Biochemist: The target is large ribosomal subunit protein uL29 from Chloroflexota: MYSAELRAMSDDELGDKLEELKQDMLTMRLNYSIGELTDTSEFKKSRRTIARIETILRQRQLAAQVASEES

The starting nanobody, numbered sequentially, is: QVQLQESGGGLVQAGGSLRVSCAASGRTSSIRNMAWFRQAPGKEREFLAAMTRSGMTLYGDSVRGRFTISRDYAKNSVDLQLDGLRPEDTAVYYCAAILEAGVRIIESTVDYWGQGTQVTVSS

Predicted structure:
């Protein structure tokens, strides 16, 4: 499900989402460490989503390279 | 600019529930974080909950497990569900918008405040 939703996005959309998640992760870390915030499950979900986006983008880069070499 | 409008406050008995909503208008695309604070009489504003643009959520220790922040995309609002209300939850509840990512969510980093909605919990 998560992977299918992300795979429907363009490279530009994925890049924007990646940057947004990285910046929001910074916000979470700044607020997590001072003891005012308690829900660490969002860190785990966000790290997984970031990893999936990076995987999808790499897979697309490799597929584009293979297609170019075959033509 | 950004305008924030809270709604949903009122009087409720202890143990009851309320949902407060914050509707944002204006340059809402510039908002990176939406947050809820409250201020009881004679006290400092207290952080309750926040949501980042990507939907990550943060809760203050005093309300963890009782309050739930959510986004209503149809209304373009950020809501706070207040459950298990106690008389000490009586306060003015404020919506806050923060335009910068990667900052502490505290009173001094808030860029725009709503006018507040009163929540009163009777014993």
């Amino acid at each position: 499900m998560y992977s299918a939703e992300l795979r429907a996005m363009s490279d530009d959309e994925l890049g924007d989402k990646l940057e947004e998640l990285k910046q929001d992760m910074l916000t979470m870390r700044l607020n997590y460490s001072i003891g005012e915030l308690t829900d660490t499950s969002e860190f785990k979900k966000s790290r997984r989503t970031i990893a999936r986006i990076e995987t999808i983008l790499r897979q697309r880069q490799l597929a584009a390279q293979v297609a170019s070499e075959e033509s | 600019q950004v305008q924030l409008q809270e709604s949903g406050g009122g009087l409720v008995q202890a143990g009851g529930s309320l949902r407060v909503s914050c509707a944002a208008s204006g340059r809402t695309s510039s908002i990176r974080n939406m947050a809820w604070f409250r201020q009881a009489p004679g006290k400092e504003r207290e952080f309750l909950a926040a949501m980042t643009r990507s939907g990550m959520t943060l809760y203050g220790d005093s309300v963890r497990g009782r309050f739930t922040i959510s986004r209503d995309y149809a209304k373009n609002s950020v809501d706070l569900q207040l459950d298990g209300l106690r008389p000490e939850d009586t306060a003015v509840y404020y919506c806050a918008a923060i335009l910068e990512a990667g900052v502490r969510i505290i009173e001094s980093t808030v860029d725009y405040w709503g006018q507040g909605t009163q929540v009163t919990v009777s014993s």

Structural biologist: All structures and binding effects here are predicted by computer, not measured.

Biochemist: What does Arg104 to Pro do in the nanobody's CDR3?

Structural biologist: The modelled interaction gets stronger, making this mutant the reference. Arginine only grazes target Leu30, Asn31 and Ile34, whereas proline rests against Leu30, which probably suits its compact, nonpolar ring. Neighboring backbone hydrogen bonds disappear, but binder Thr57 and Asp61 gain bonds to target Glu42 and Thr38.

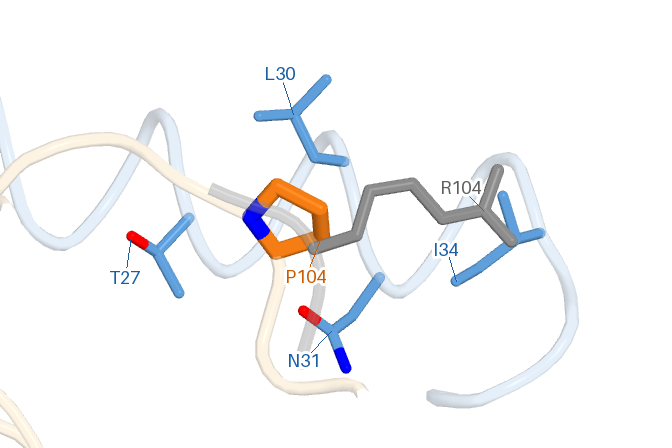
Arg104 to Pro near target Leu30, with the old side chain gray, the new one orange and target residues blue. These views use one predicted model apiece and draw its polar contacts as dashes; the text follows the consensus of the predictions, so the two can differ.

Biochemist: And Gly102 to Ala?

Structural biologist: Predicted binding is essentially unchanged, so glycine stays. Alanine adds packing on target Leu26 and a backbone hydrogen bond to Thr27, but binder Arg64 loses its bond to target Thr38.

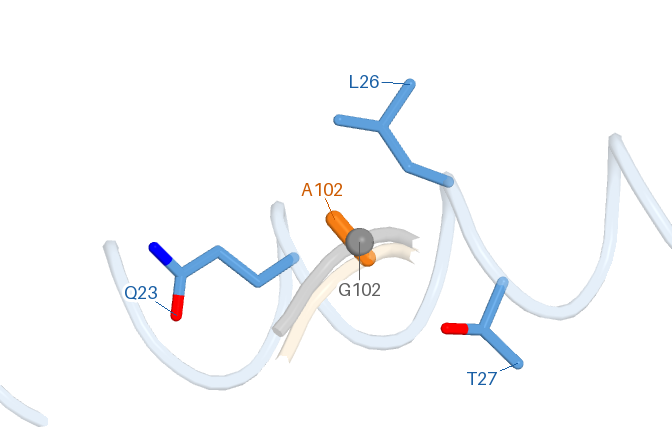
Gly102 to Ala near target Leu26 and Thr27.

Biochemist: Thr57 to Leu in CDR2, with Pro104 to Val?

Structural biologist: The score is about level, and the reference stands. Valine extends the packing from target Leu30 to Asn31 and Ile34, while leucine cannot hydrogen-bond to Glu42 as threonine does. The effects may cancel.

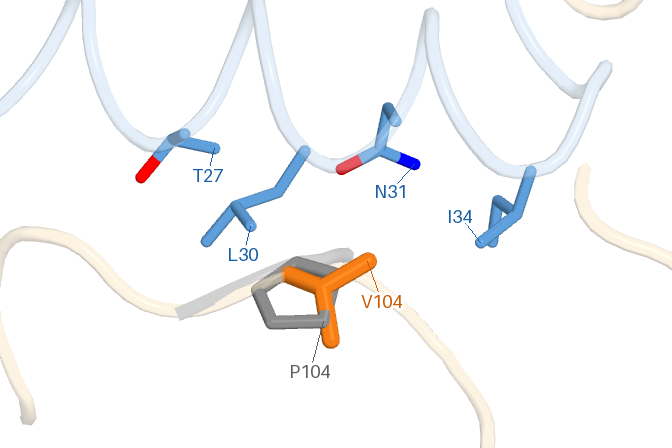
Pro104 to Val near target Leu30, Asn31 and Ile34.

Biochemist: What about Ser54 to Asn?

Structural biologist: It makes little predicted difference and isn't kept. Like serine, asparagine hydrogen-bonds to target Glu20 and Asp24, and it adds Lys17, but binder Met56 loses its packing on target Leu21 and Met25.

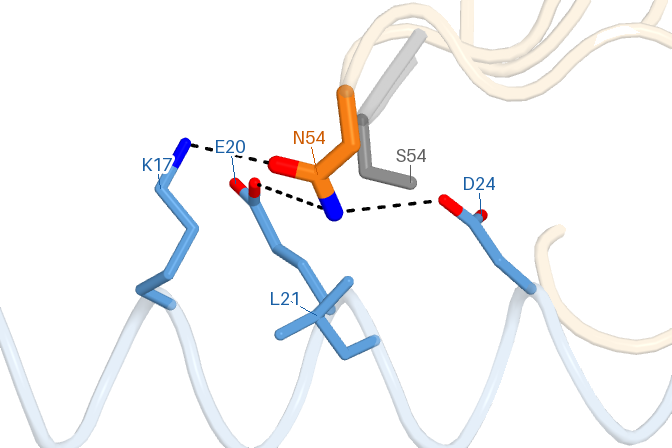
Ser54 to Asn near target Lys17, Glu20 and Asp24.

Biochemist: Ile105 to Thr with Ile106 to Tyr?

Structural biologist: The mutant is far inferior by the score, with no reliable complex. In the reference, Ile105 packs against target Thr27 and its backbone bonds to Asn31, while Ile106 only brushes Ile34. Either substitution could be responsible.

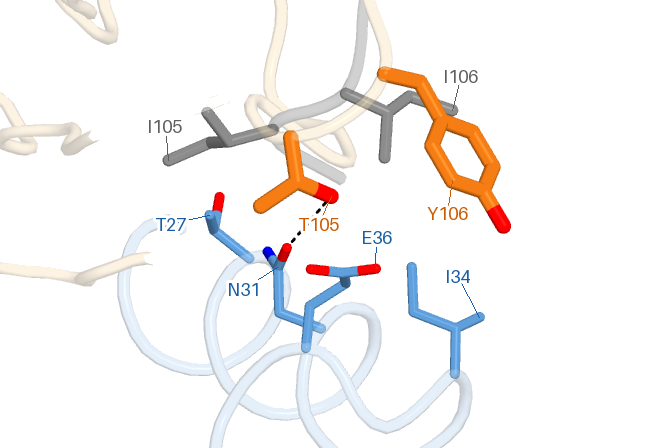
Ile105 to Thr and Ile106 to Tyr near target Thr27, Asn31 and Ile34.

Biochemist: Met56 to Ser with Ile105 to Asn?

Structural biologist: Predicted binding diminishes sharply, and the nanobody's placement is uncertain. Met56 normally lies against target Leu21, Asp24, Met25, Met28 and Ser46. Making both side chains polar plausibly removes too much hydrophobic contact.

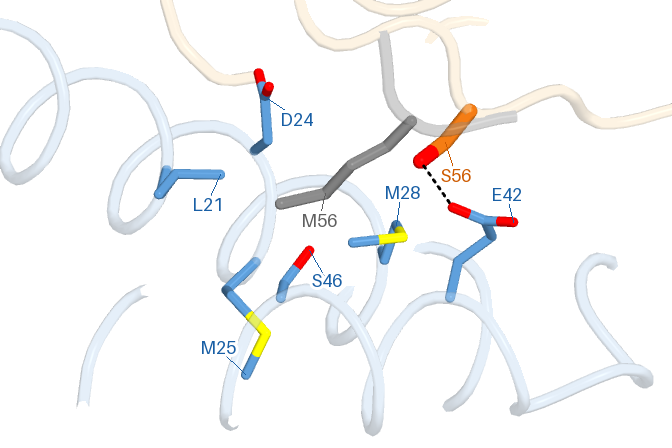
Met56 to Ser near target Leu21, Met25 and Met28.

Biochemist: Ile105 to Leu with Ile106 to Pro?

Structural biologist: The modelled interaction gets much weaker, with no trustworthy arrangement. Leucine stays hydrophobic, but proline might distort the backbone beside the bond to target Asn31.

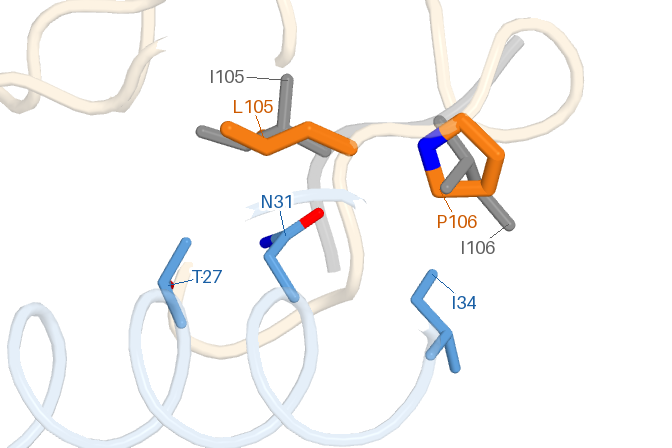
Ile105 to Leu and Ile106 to Pro near target Thr27, Asn31 and Ile34.

Biochemist: Thr52 to Asp, in CDR2?

Structural biologist: This is predicted to bind far more weakly, without a dependable structure. Threonine packs against and hydrogen-bonds to target Asp24, so aspartate would probably bring like charges together.

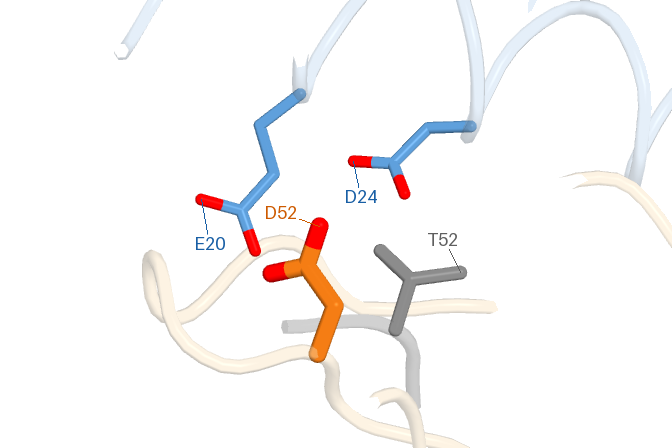
Thr52 to Asp near target Glu20 and Asp24.

Biochemist: Thr57 to Ala with Pro104 to Ser?

Structural biologist: The modelled interface deteriorates. Alanine gives up the hydrogen bond to target Glu42. Serine still touches Leu30, though a polar side chain may suit it less than proline.

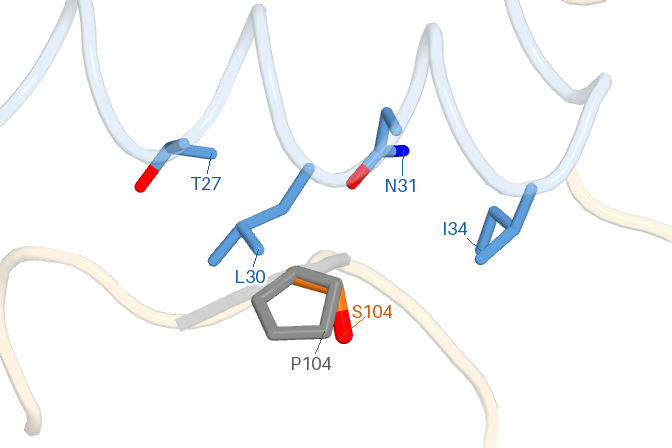
Pro104 to Ser near target Leu30.

Biochemist: Arg53 to Tyr with Ser54 to Asp?

Structural biologist: Together they are predicted to diminish binding. Tyrosine packs on target Glu20 as arginine does. Aspartate forms a salt bridge with target Lys17, but trades serine's hydrogen bonds to Glu20 and Asp24 for likely repulsion. Binder Arg32 also loses its salt bridge to Asp24.

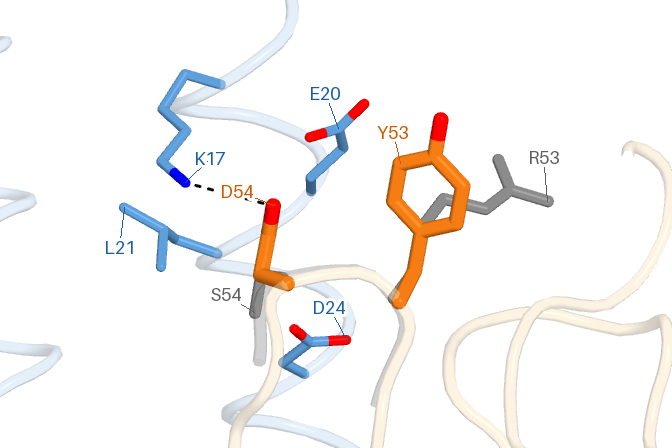
Ser54 to Asp and Arg53 to Tyr near target Lys17, Glu20 and Asp24.

Biochemist: Leu58 to Phe with Ile105 to Val?

Structural biologist: Predicted binding holds steady, so neither is adopted. Phenylalanine keeps leucine's contacts with target Met28, Asn31 and Leu37 and adds Thr27. Valine stops packing on Thr27 but preserves the backbone bond to Asn31.

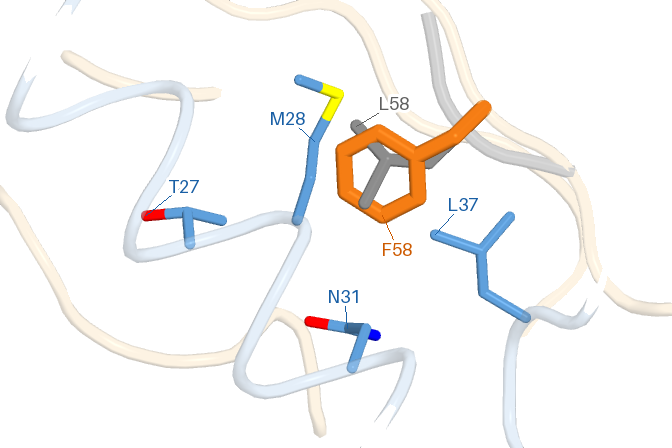
Leu58 to Phe near target Thr27, Met28, Asn31 and Leu37.

Biochemist: Ser54 to Leu with Leu58 to Phe?

Structural biologist: The mutant roughly ties with the reference, which stays. Leu54 replaces serine's hydrogen bonds with packing on target Lys17, Glu20 and Leu21, so those bonds seem dispensable. Phe58 covers the same residues as leucine.

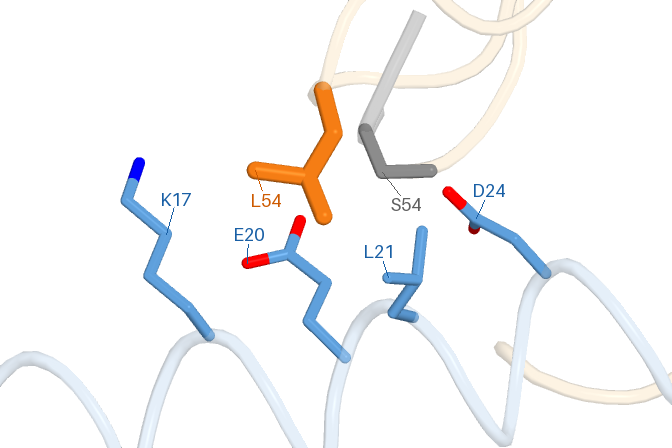
Ser54 to Leu near target Lys17, Glu20 and Leu21.

Biochemist: Met56 to Tyr with Pro104 to Arg?

Structural biologist: The modelled interaction gets weaker. Tyrosine keeps target Leu21, Met28 and Ser46, exchanging Asp24 and Met25 for Glu42 and Lys45. Arginine leaves Leu30 for Ile34. Undoing the earlier proline gain could explain the decline, whatever tyrosine contributes.

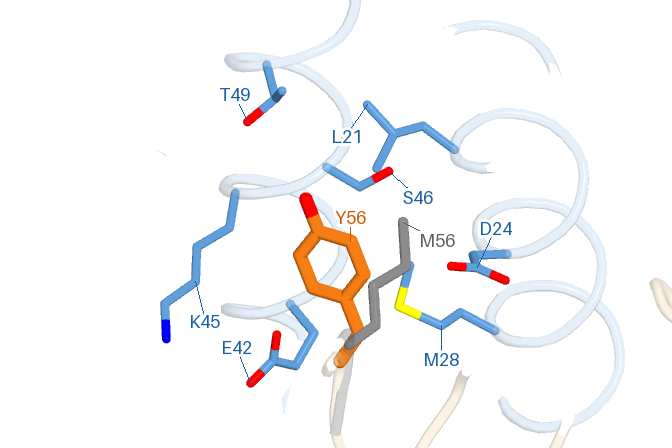
Met56 to Tyr near target Leu21, Met28, Lys45 and Ser46.

Biochemist: Thr52 to Val with Ser54 to Tyr?

Structural biologist: This pair is inferior by the score. Both positions lose their hydrogen bonds to target Asp24, though valine still packs there and tyrosine lies against Lys17 and Glu20. Binder Met56 loses target Leu21, Met25 and Ser46, perhaps displaced by the ring.

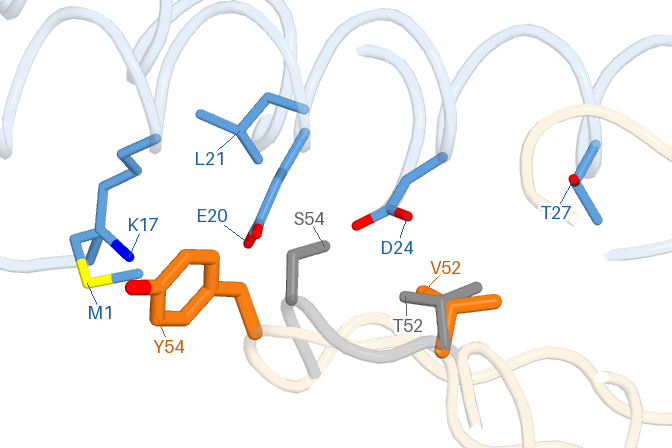
Ser54 to Tyr and Thr52 to Val near target Lys17, Glu20 and Asp24.

Biochemist: Thr52 to Leu with Arg53 to Ile?

Structural biologist: The modelled interface improves, and this becomes the reference. Leucine gives up threonine's hydrogen bond but packs on both target Asp24 and Thr27. Isoleucine still touches Glu20, and its backbone bonds to Asp24. Binder Arg32 loses its salt bridge, while Arg64 gains one with target Asp39. Closer fit may matter, but neither substitution is isolated.

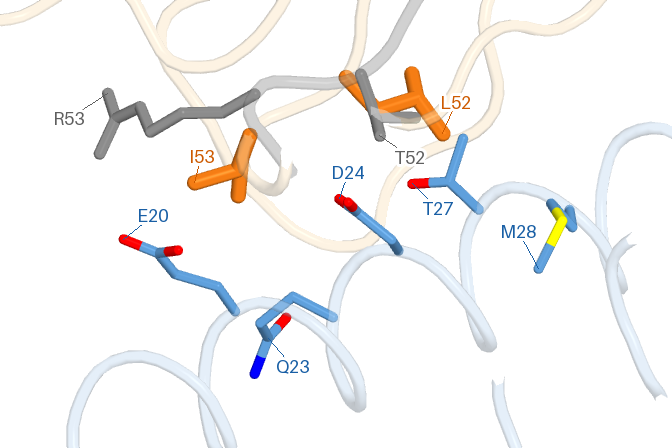
Arg53 to Ile and Thr52 to Leu near target Glu20, Asp24 and Thr27.

Biochemist: Leu52 to Asn with Ser54 to Arg?

Structural biologist: Much weaker binding is predicted, with no convincing complex. Asparagine may forfeit leucine's packing on target Asp24 and Thr27, and arginine may crowd serine's place beside Lys17.

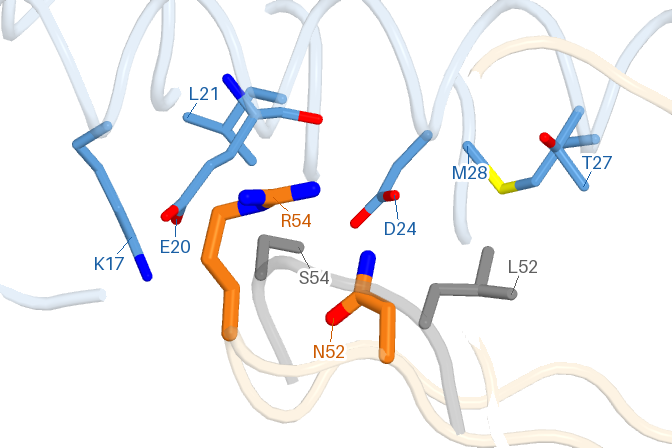
Ser54 to Arg and Leu52 to Asn, overlaid on the reference near target Lys17, Asp24 and Thr27.

Biochemist: Leu52 to Ile with Ile106 to Thr?

Structural biologist: The modelled interface deteriorates greatly. Ile52 still packs on target Asp24 and Thr27, and position 106 still just brushes Ile34. Binder Ile53 and Ser54 lose backbone bonds to target Asp24 and Lys17, but the contacts hardly explain so large a drop.

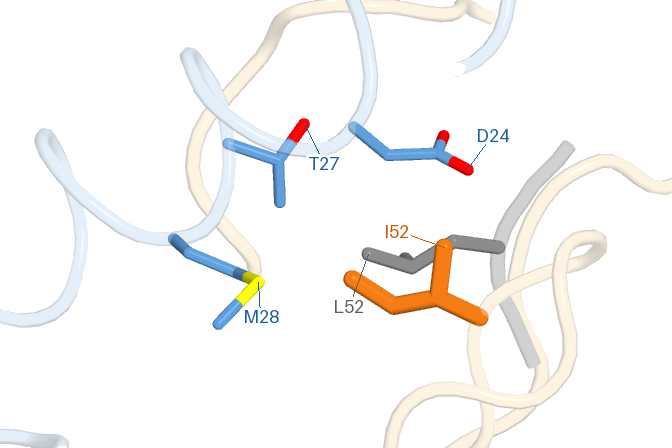
Leu52 to Ile near target Asp24, Thr27 and Met28.

Biochemist: Met56 to Tyr with Tyr59 to Val?

Structural biologist: This mutant is predicted to bind more tightly and becomes the reference. Methionine here touches target Asp24 and Met28. Tyrosine packs on Leu21, Met28, Lys45 and Ser46 and hydrogen-bonds to Thr49 and the Met1 backbone. Position 59 barely meets the target either way, though binder Phe47 now packs on target Leu37. Tyr56 looks the likelier contributor, but Val59 may help.

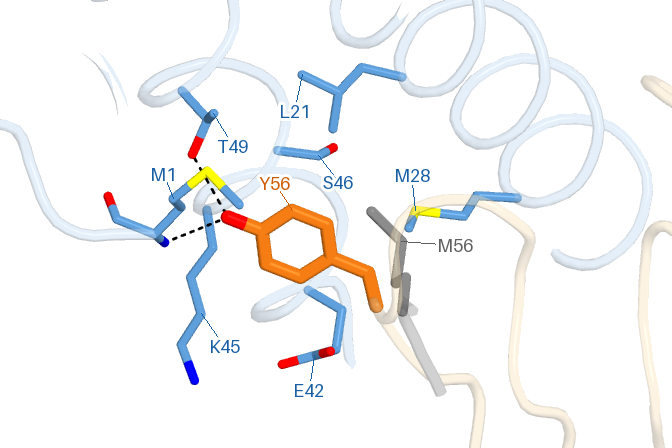
Met56 to Tyr near target Met1, Leu21, Met28 and Thr49.

Biochemist: And Leu58 to Met?

Structural biologist: The predicted interaction is about the same, so leucine stays. Methionine also packs on target Met28, Asn31 and Leu37, though binder Phe47 loses its contact with Leu37.

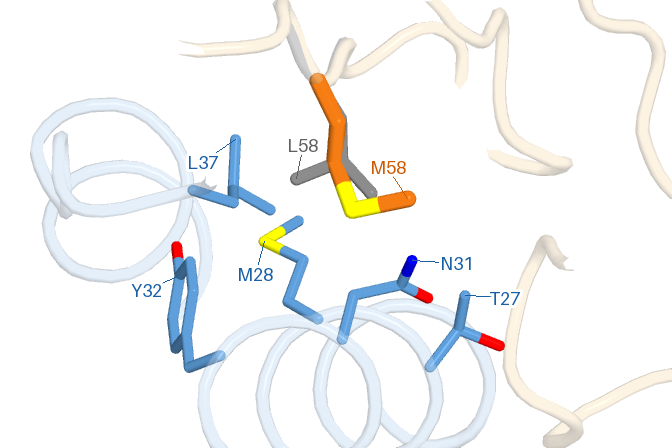
Leu58 to Met near target Met28, Asn31 and Leu37.

Biochemist: Which design comes out best?

Structural biologist: The one carrying Leu52, Ile53, Tyr56, Val59 and Pro104. It is far superior to the start by the score, and its predicted interface is moderately confident: QVQLQESGGGLVQAGGSLRVSCAASGRTSSIRNMAWFRQAPGKEREFLAAMLISGYTLVGDSVRGRFTISRDYAKNSVDLQLDGLRPEDTAVYYCAAILEAGVPIIESTVDYWGQGTQVTVSS

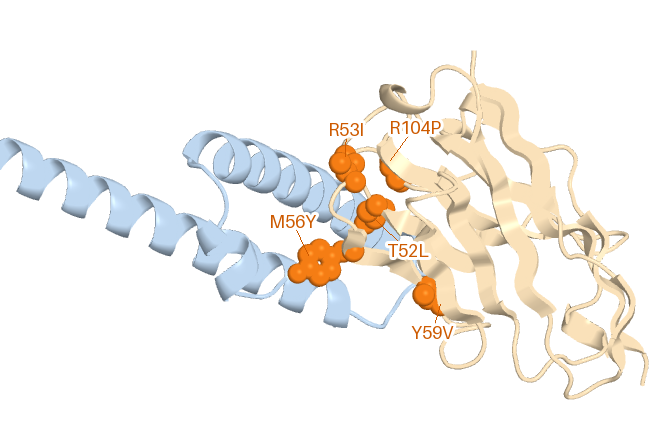
The final complex, with the target pale blue, the binder pale orange and changed side chains as orange spheres.

Biochemist: What does this target want from a binder?

Structural biologist: The predictions favor hydrophobic packing on its helices, supported by hydrogen bonds. In CDR2, they favor Leu52 against target Asp24 and Met28, Ile53 against Glu20, and an uncharged residue such as serine at 54. Position 56 suits a large side chain over target Leu21 and Met28, with tyrosine also reaching Thr49. Thr57 bonds to target Glu42, and 58 accepts leucine, methionine or phenylalanine over Met28 and Leu37. Framework Asp61 adds bonds to the target's loop around Thr38.

In CDR3, they favor a compact, nonpolar residue at 104 against target Leu30, and isoleucine or valine at 105, with its backbone bonded to Asn31. They disfavor acidic side chains near target Glu20 and Asp24. Polar residues at 105 and replacements of Ile106 also accompany large predicted losses, although always alongside another substitution.